A leucine on a loop near the N-terminus stands out in this site on a cupin domain-containing protein from Actinomycetes. The starting binder, a 75-residue minibinder, meets that leucine with a helix and a strand, while its first strand pairs with a strand of the target. All structures and changes in binding here are computed, not measured.

Target sequence: MTATTSGQLAVIHLEIPPGGGMPEHDHGASQIVLIPVSGSVRVHHGRDVHTLVPGSAAHIDTGERVSLANPGTEPASLMVVASPPAFASRLEEWPIA

Starting binder: SIRFYNEDDFKGDPVEYKNLDDFLEKVDRLFEEKGKRKIVLAVFDPKKDKFRVLVIDEDGKKYLEEFSAEDIRRR

Folding the sequences together gives this model.
Amino acid sequence: MTATTSGQLAVIHLEIPPGGGMPEHDHGASQIVLIPVSGSVRVHHGRDVHTLVPGSAAHIDTGERVSLANPGTEPASLMVVASPPAFASRLEEWPIA
Amino acid sequence: SIRFYNEDDFKGDPVEYKNLDDFLEKVDRLFEEKGKRKIVLAVFDPKKDKFRVLVIDEDGKKYLEEFSAEDIRRR
Repeated sequence: MTATTSGQLAVIHLEIPPGGGMPEHDHGASQIVLIPVSGSVRVHHGRDVHTLVPGSAAHIDTGERVSLANPGTEPASLMVVASPPAFASRLEEWPIA
Repeated sequence: SIRFYNEDDFKGDPVEYKNLDDFLEKVDRLFEEKGKRKIVLAVFDPKKDKFRVLVIDEDGKKYLEEFSAEDIRRR
């Protein structure tokens, strides 16, 4: 995972390996935009599940908790935007981030 | 709340940026101008291999912008 950070935003390139994911988490003070570039990712929010594919995206308000999964056989490549940028530091510490 | 959206929400004639750094400098300027939070939304267009980015200021004014996905992959 790599991040480009400014005073207002972090833009993060994240890859999730096949069968990988992120456990349920929040984003601190940050809002998040989650943008698949290749592959797909499953977003869990409470009991709701939504599959994001290239051409679609999700905006996650501050305080919302989600988990991510890549149940497919190919890596999922994503751009992630965090505003404010602080979440990027937490993401660098995540497994396979 | 969580909002799901797609590239159809981003129609229009975008202003293209040469790279991610140029885009971030503009957004920093917009956010700093009044100390007010703006909303940034983005989606990937797989046919053009570009990100389309919508910046919405607190007055509801929209700025549609675009930059190449290769800039993200190189990082």

Each variant is built on the best design so far, the incumbent, and compared with it. Swaps are always in the binder.

Problem. Phe31, a helix residue against target Gln8 and Leu9, goes to Tyr, and Glu65, away from the interface, to Tyr. Assess whether this variant is likely to gain or lose affinity.

Solution. Likely neither, and the incumbent stays. Tyr31 keeps target Gln8, but both it and binder Val40 lose Leu9. Tyr65 makes no lasting contact, so the pair seems to add nothing useful.

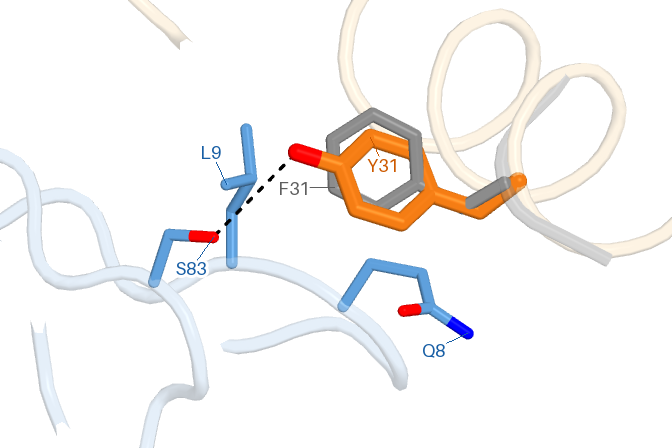
Phe31 to Tyr beside target Gln8, Leu9 and Ser83, with the old side chain gray, the new one orange and target residues blue. In every panel, a dashed line is a polar contact in that particular model; a bond that most other predictions lack is treated as absent in the text.

Problem. Phe10 goes to Leu and Lys38 to Ala, both in loops without lasting target contacts. Would you expect tighter or looser binding?

Solution. Tighter, by prediction, and this variant becomes the incumbent. Ala38 just brushes target Ser83, and Leu10 stays clear. The contacts do not explain the gain.

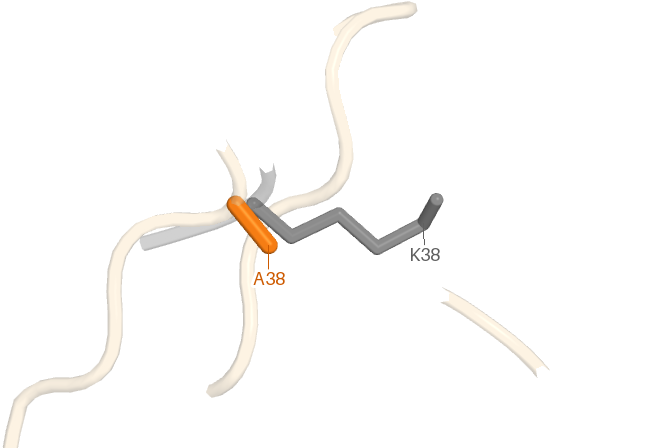
Lys38 to Ala, with no target residue near enough to draw.

Problem. Leu24, against target Thr4, Ser6 and Leu9, goes to Val. Val27, against target Leu9, goes to Ile, and Ile72, against target His13 and Met79, to Val. Is complex formation favored or disfavored?

Solution. Disfavored in the model, so the swaps are dropped. Ile27 and Val72 keep their partners, but Val24 reaches only target Ser6, and binder Val40 loses Leu9. The shorter side chain at 24 may leave the patch underfilled.

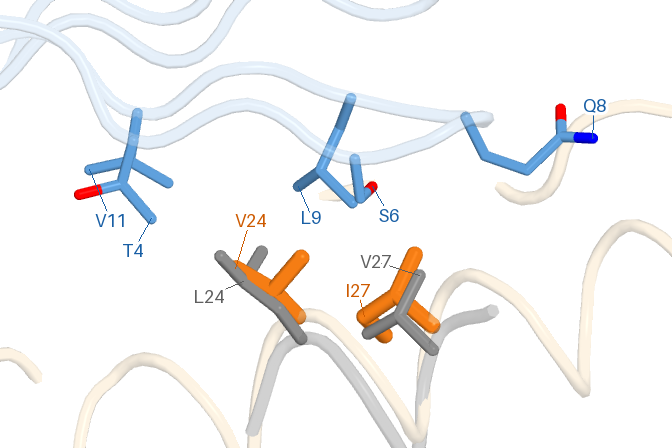
Leu24 to Val and Val27 to Ile near target Thr4, Ser6 and Leu9.

Problem. Suppose Ser1, hydrogen-bonded to target Asp61 and Glu64, goes to Val; Ala42, against target Ile35, to Glu; and Arg73, grazing target His13 and Val37, to Phe. Would the binder become poorer?

Solution. Yes, far poorer by prediction, with no reliable placement on the target. The incumbent stays. Valine lacks serine's hydrogen-bonding hydroxyl, and Glu42 could bury a charge against Ile35, but the blame cannot be divided.

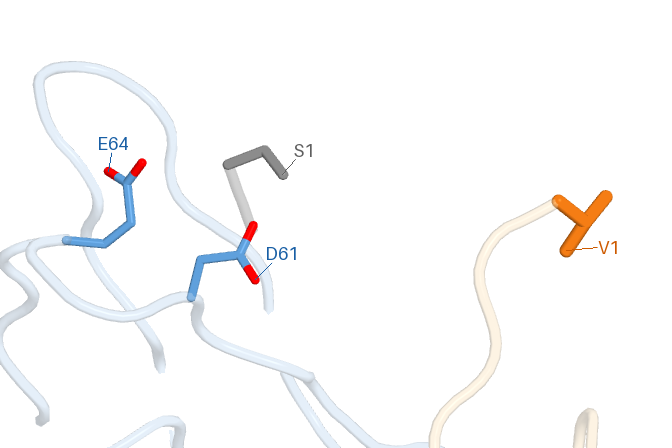
Ser1 to Val, overlaid on the earlier pose, beside target Asp61 and Glu64.

Problem. Asp28, hydrogen-bonded to target Ser6 and the backbone of Gly7 and Gln8, goes to Val. Phe31, against target Gln8, goes to Tyr, and Arg73, grazing target His13 and Val37, to Glu. Is affinity likely to rise or fall?

Solution. Likely to fall steeply; the complex becomes uncertain and the variant is discarded. Tyr31 was tolerated earlier, so suspicion falls on Val28, whose side chain cannot hydrogen-bond, although Glu73 may contribute.

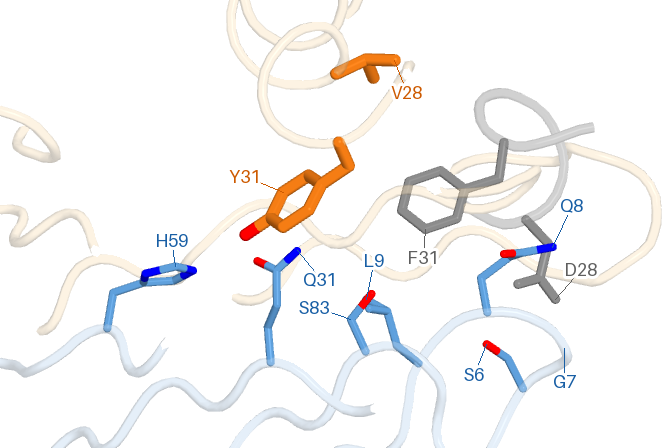
Asp28 to Val and Phe31 to Tyr, overlaid on the earlier pose, near target Ser6, Gly7 and Gln8.

Problem. Tyr5 pairs its backbone with target Ala57 and covers Ala57 and Ala58, while Phe67 rests on target Met79. With Tyr5 to Lys and Phe67 to His, does the variant bind more tightly or more loosely?

Solution. Much more loosely, the model predicts, and it finds no trustworthy arrangement. Neither swap is kept. Both put a more polar side chain against nonpolar target surface, a plausible cause.

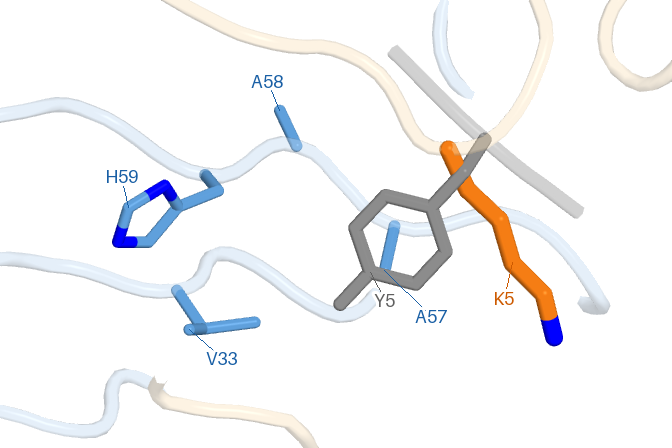
Tyr5 to Lys near target Val33, Ala57, Ala58 and His59.

Problem. Leu20, against target Thr4 and Val11, goes to Lys. Phe44, touching target Val37 and backbone-bonded to Gly55, goes to Asp. Phe51, against target Ile35, Val37 and Met79, goes to Glu. Do these swaps favor or disfavor the complex?

Solution. They strongly disfavor it in the calculation, leaving no dependable structure, and are rejected. Each places a charge on hydrophobic surface, where shedding its water is probably costly.

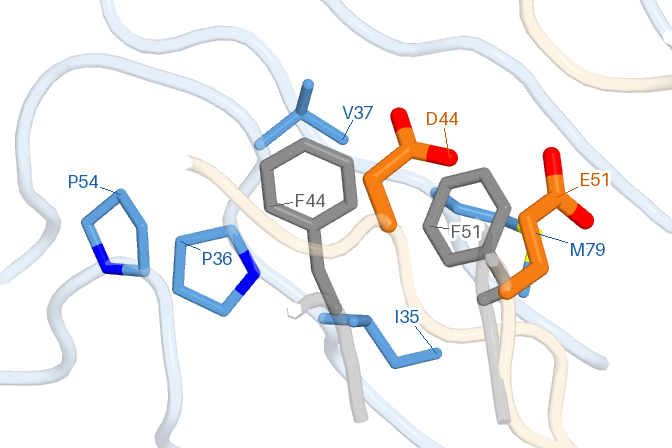
Phe44 to Asp and Phe51 to Glu, overlaid on the earlier pose, near target Ile35, Val37 and Met79.

Problem. Suppose Leu24, against target Thr4, Ser6 and Leu9, goes to Phe; Val43, grazing target Ile35, Gly55 and Ala57, to Arg; and Ala69, off the interface, to Asp. Would binding suffer?

Solution. Yes, severely by prediction, with the binder's position unresolved. The incumbent holds. A ring may crowd position 24, or the long, charged Arg43 may fit poorly beside the target strand.

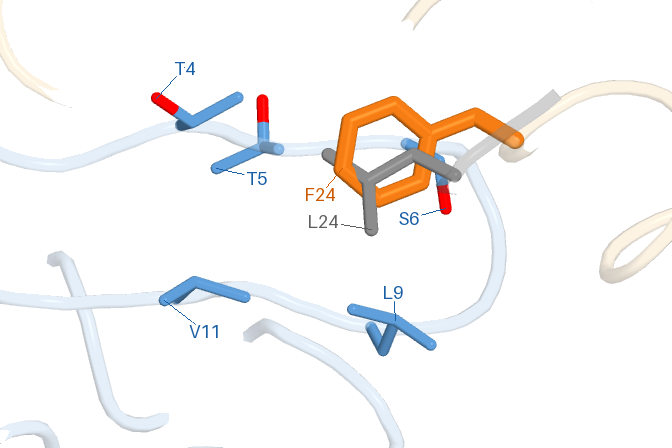
Leu24 to Phe among target Thr4, Ser6, Leu9 and Val11.

Problem. Val27, against target Leu9, goes to Leu, and Pro46, grazing target Gly55, to Leu. Assess the likely change in affinity.

Solution. A large loss is likely; no convincing complex emerges, and the variant is set aside. The old contacts offer little explanation for such mild swaps, though leucine's shape may fit one of these positions badly.

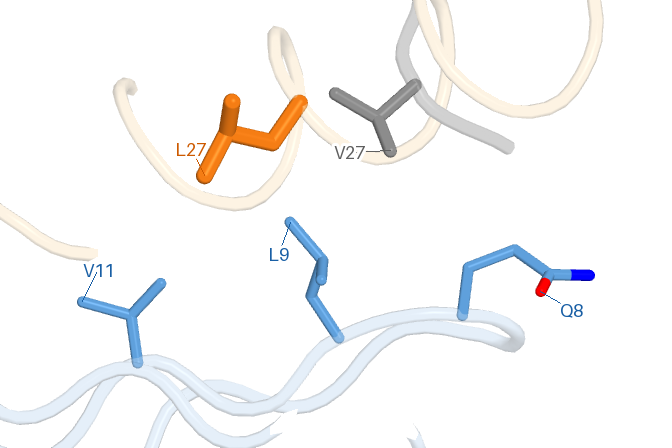
Val27 to Leu, overlaid on the earlier pose, near target Gln8, Leu9 and Val11.

Problem. Glu7, backbone-bonded to target Gly55, goes to Leu. Leu24, against target Thr4, Ser6 and Leu9, goes to Ile. Phe44, touching target Val37 and also bonded to Gly55, goes to Tyr. Would you expect a tighter or looser complex?

Solution. Neither; predicted binding is about the same, and the incumbent remains. Both Gly55 bonds survive, as backbone bonds can. Tyr44 adds target Pro54, while Ile24 keeps Thr4 and trades Ser6 and Leu9 for Val11. Gains and losses elsewhere, including binder Asp28's lost bond to target Gly7, may cancel.

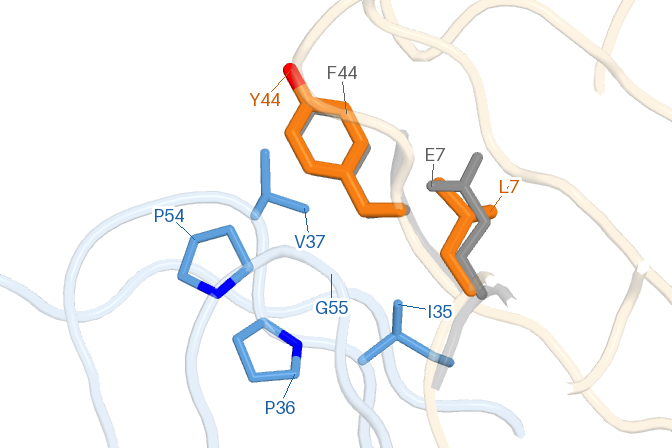
Phe44 to Tyr and Glu7 to Leu near target Val37, Pro54 and Gly55.

Problem. Glu7, backbone-bonded to target Gly55, goes to Lys; Leu24, against target Thr4, Ser6 and Leu9, to Glu; and Phe51, against target Ile35, Val37 and Met79, to Gln. Is association favored or disfavored?

Solution. Heavily disfavored in the model, which cannot settle on a complex. Nothing carries forward. Position 7 has tolerated a change, so polar groups on the hydrophobic patches at 24 and 51 are the likelier causes.

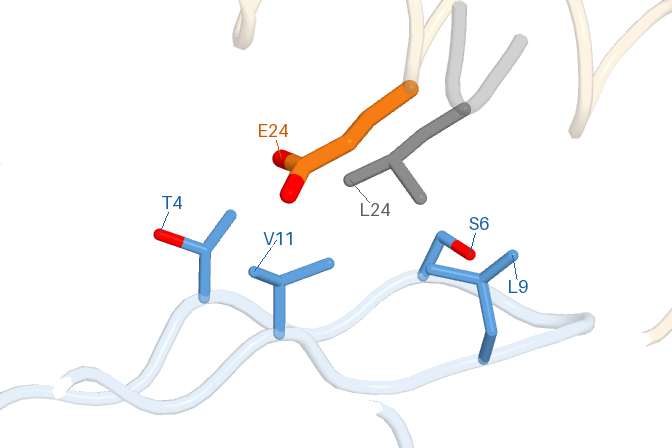
Leu24 to Glu among target Thr4, Ser6, Leu9 and Val11.

Problem. Suppose Leu24, against target Thr4, Ser6 and Leu9, goes to His; Asp28, bonded to target Ser6, Gly7 and Gln8, to Glu; and Phe67, against target Met79, to Pro. Would this make a poorer binder?

Solution. Yes, a far poorer one by prediction, so the incumbent stays. His24 touches target Thr4, Thr5, Leu9 and Val11, but Glu28 keeps only the Ser6 bond and Pro67 leaves Met79. Glutamate may be too long for the target loop, and proline may distort the binder's strand.

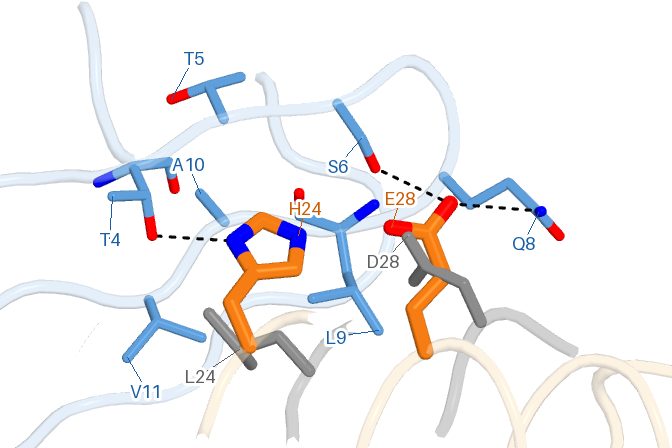
Leu24 to His and Asp28 to Glu, with the old binder overlaid on the new pose, near target Thr4, Ser6, Gln8 and Leu9.

Problem. Phe4, against target Val43, His50, Leu52 and Ala58, goes to Leu. Asn6, against target Ser56, goes to His, and Leu24, against target Thr4, Ser6 and Leu9, to Tyr. Is a gain or loss of affinity likely?

Solution. A large loss is likely, and the swaps are dropped. Tyr24 adds target Val11, but Leu4 retains only His50 and Ala58, and His6 merely skims Gly55 and Ser56. Binder Tyr5 also stops covering target Ala57 and Ala58, suggesting a loosened first strand.

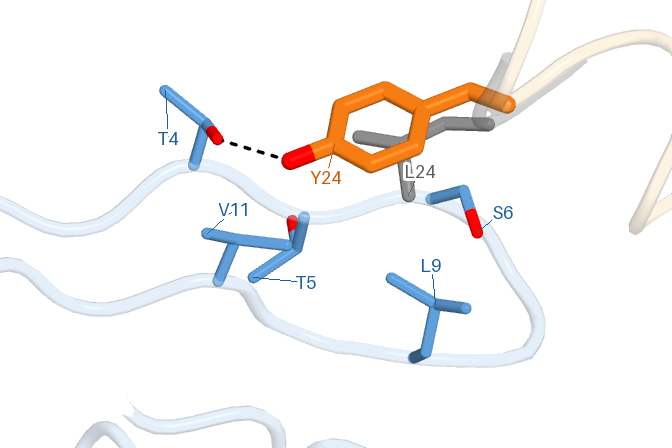
Leu24 to Tyr near target Thr4, Ser6, Leu9 and Val11.

Problem. Phe23, against target Leu9, goes to Leu. Phe44, touching target Val37 and bonded to Gly55, goes to Ile, and Arg73, grazing target His13 and Val37, to Gln. Will binding tighten or loosen?

Solution. It is predicted to loosen greatly, with no credible docking, and the incumbent stands. The lost rings may have supported both fold and interface. Every variant replacing Arg73 has also fared badly, though never with that swap alone.

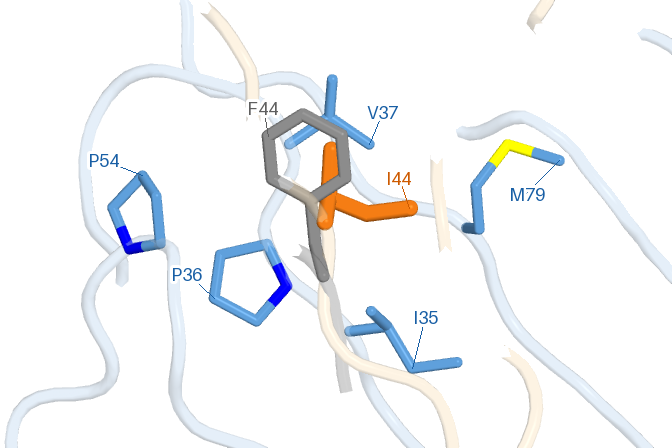
Phe44 to Ile near target Ile35, Val37, Pro54 and Met79.

Problem. Pro46, grazing target Gly55, goes to Glu. Val53 goes to Phe and Glu65 to Tyr, both from strand positions without lasting target contacts. Is complex formation favored or disfavored?

Solution. Favored in the model, giving a new incumbent. Glu46 lies against target Pro54, Phe53 reaches Met79 and Val81, and Tyr65 stays clear. Binder Phe67 loses target Met79, and Phe44 its Gly55 bond. The new ring on hydrophobic surface plausibly outweighs these losses, though its effect is not isolated.

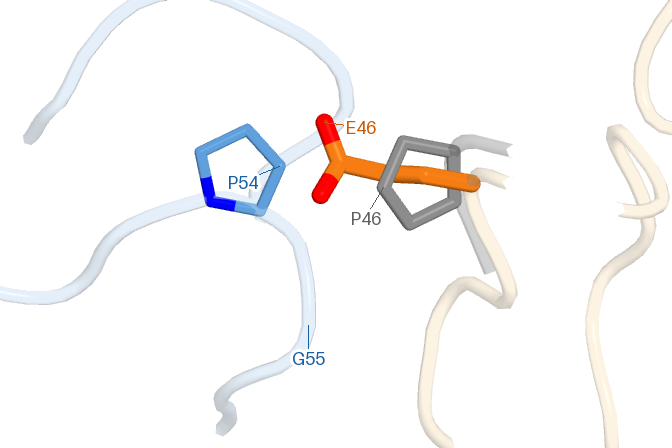
Pro46 to Glu beside target Pro54 and Gly55.

Problem. Suppose Asn6, against target Ser56, goes to Asp; Tyr17, off the interface, to Val; and Ile39, grazing target Gln31 and His59, to Ala. Would the binder become poorer?

Solution. No, it is predicted to improve, and it becomes the incumbent. Asp6 keeps target Ser56, while Val17 and Ala39 make no lasting contact. Binder Val27 loses target Leu9, but binder Lys36 now hydrogen-bonds to target Gln8, and Arg37 to the Gly7 and Gln8 backbone. The smaller Ala39 may let that binder loop settle closer.

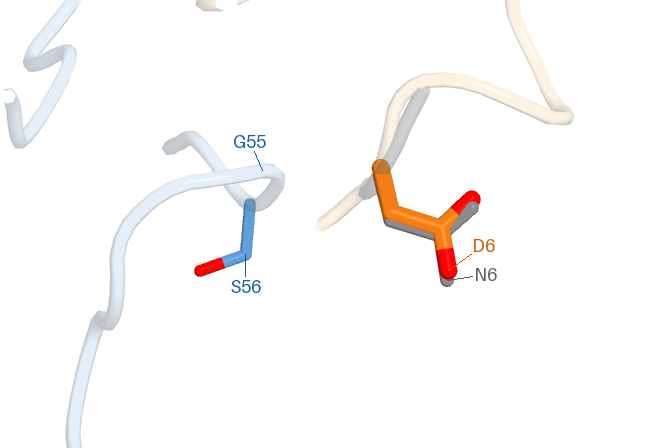
Asn6 to Asp beside target Gly55 and Ser56.

Problem. Ser1, bonded to target Asp61 and Glu64, goes to Gln. Ile2, against target His45, Ile60 and Glu64, goes to Phe, and Phe51, against target Ile35, Val37 and Met79, to Tyr. Assess whether affinity is likely to rise or fall.

Solution. Likely to fall, so the incumbent stays. Gln1 keeps the backbone bonds but loses the side-chain bond to target Asp61, and Tyr51 loses Ile35. Phe2 spreads onto target Val43, His50, Ala58 and Val66, while binder Phe4 loses Val43 and Ala58. The new ring may simply displace its neighbor.

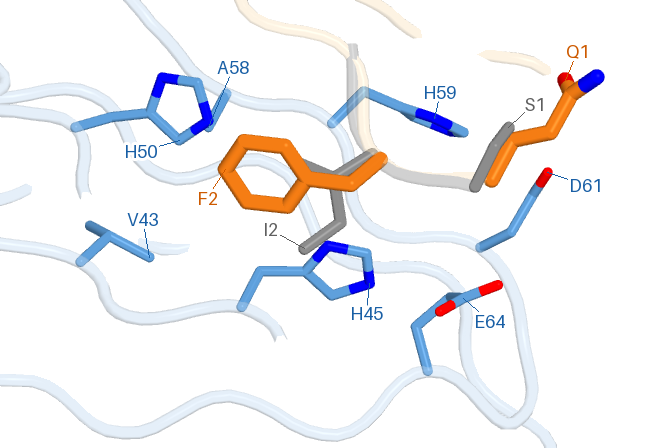
Ile2 to Phe and Ser1 to Gln near target Val43, His45, His50 and Asp61.

The best design carries Asn6 to Asp, Phe10 to Leu, Tyr17 to Val, Lys38 to Ala, Ile39 to Ala, Pro46 to Glu, Val53 to Phe and Glu65 to Tyr. Its interface is modelled with confidence, and it is predicted to bind far better than the starting design.

Final binder: SIRFYDEDDLKGDPVEVKNLDDFLEKVDRLFEEKGKRAAVLAVFDEKKDKFRFLVIDEDGKKYLYEFSAEDIRRR

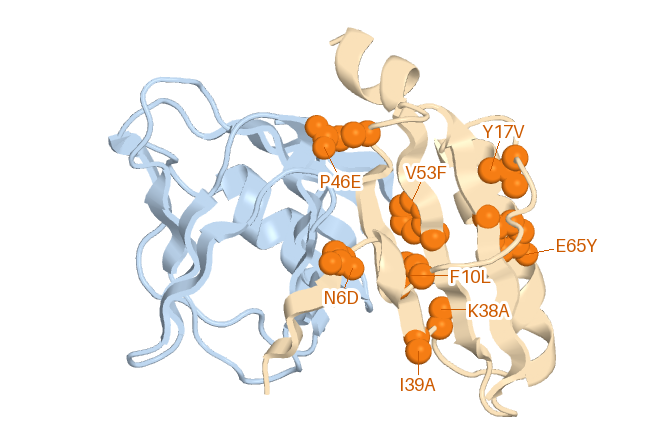
The final complex, with the target pale blue, the binder pale orange and side chains that differ from the start as orange spheres.

Because the swaps came in groups, single-position preferences are inferences. The predictions favor a first strand paired along target Gly55 to Asp61, with a small hydrogen-bonding Ser1, aliphatic Ile2 and aromatic Phe4 and Tyr5. Over target Ile35, Val37, Met79 and Val81, they favor a small Ala42, Phe or Tyr at binder position 44, and Phe at 51 and 53.

Around target Leu9 and Val11, they favor hydrophobic binder residues: Leu20, Phe23 and Leu or Ile at 24. Target Ser6 to Gln8 suits hydrogen bonds from the binder's short Asp28 and its Lys36 to Ala38 loop, with alanines at 38 and 39. They disfavor charged or polar side chains on the hydrophobic patches, rings or a shorter side chain at 24, and added bulk that displaces a well-seated neighbor.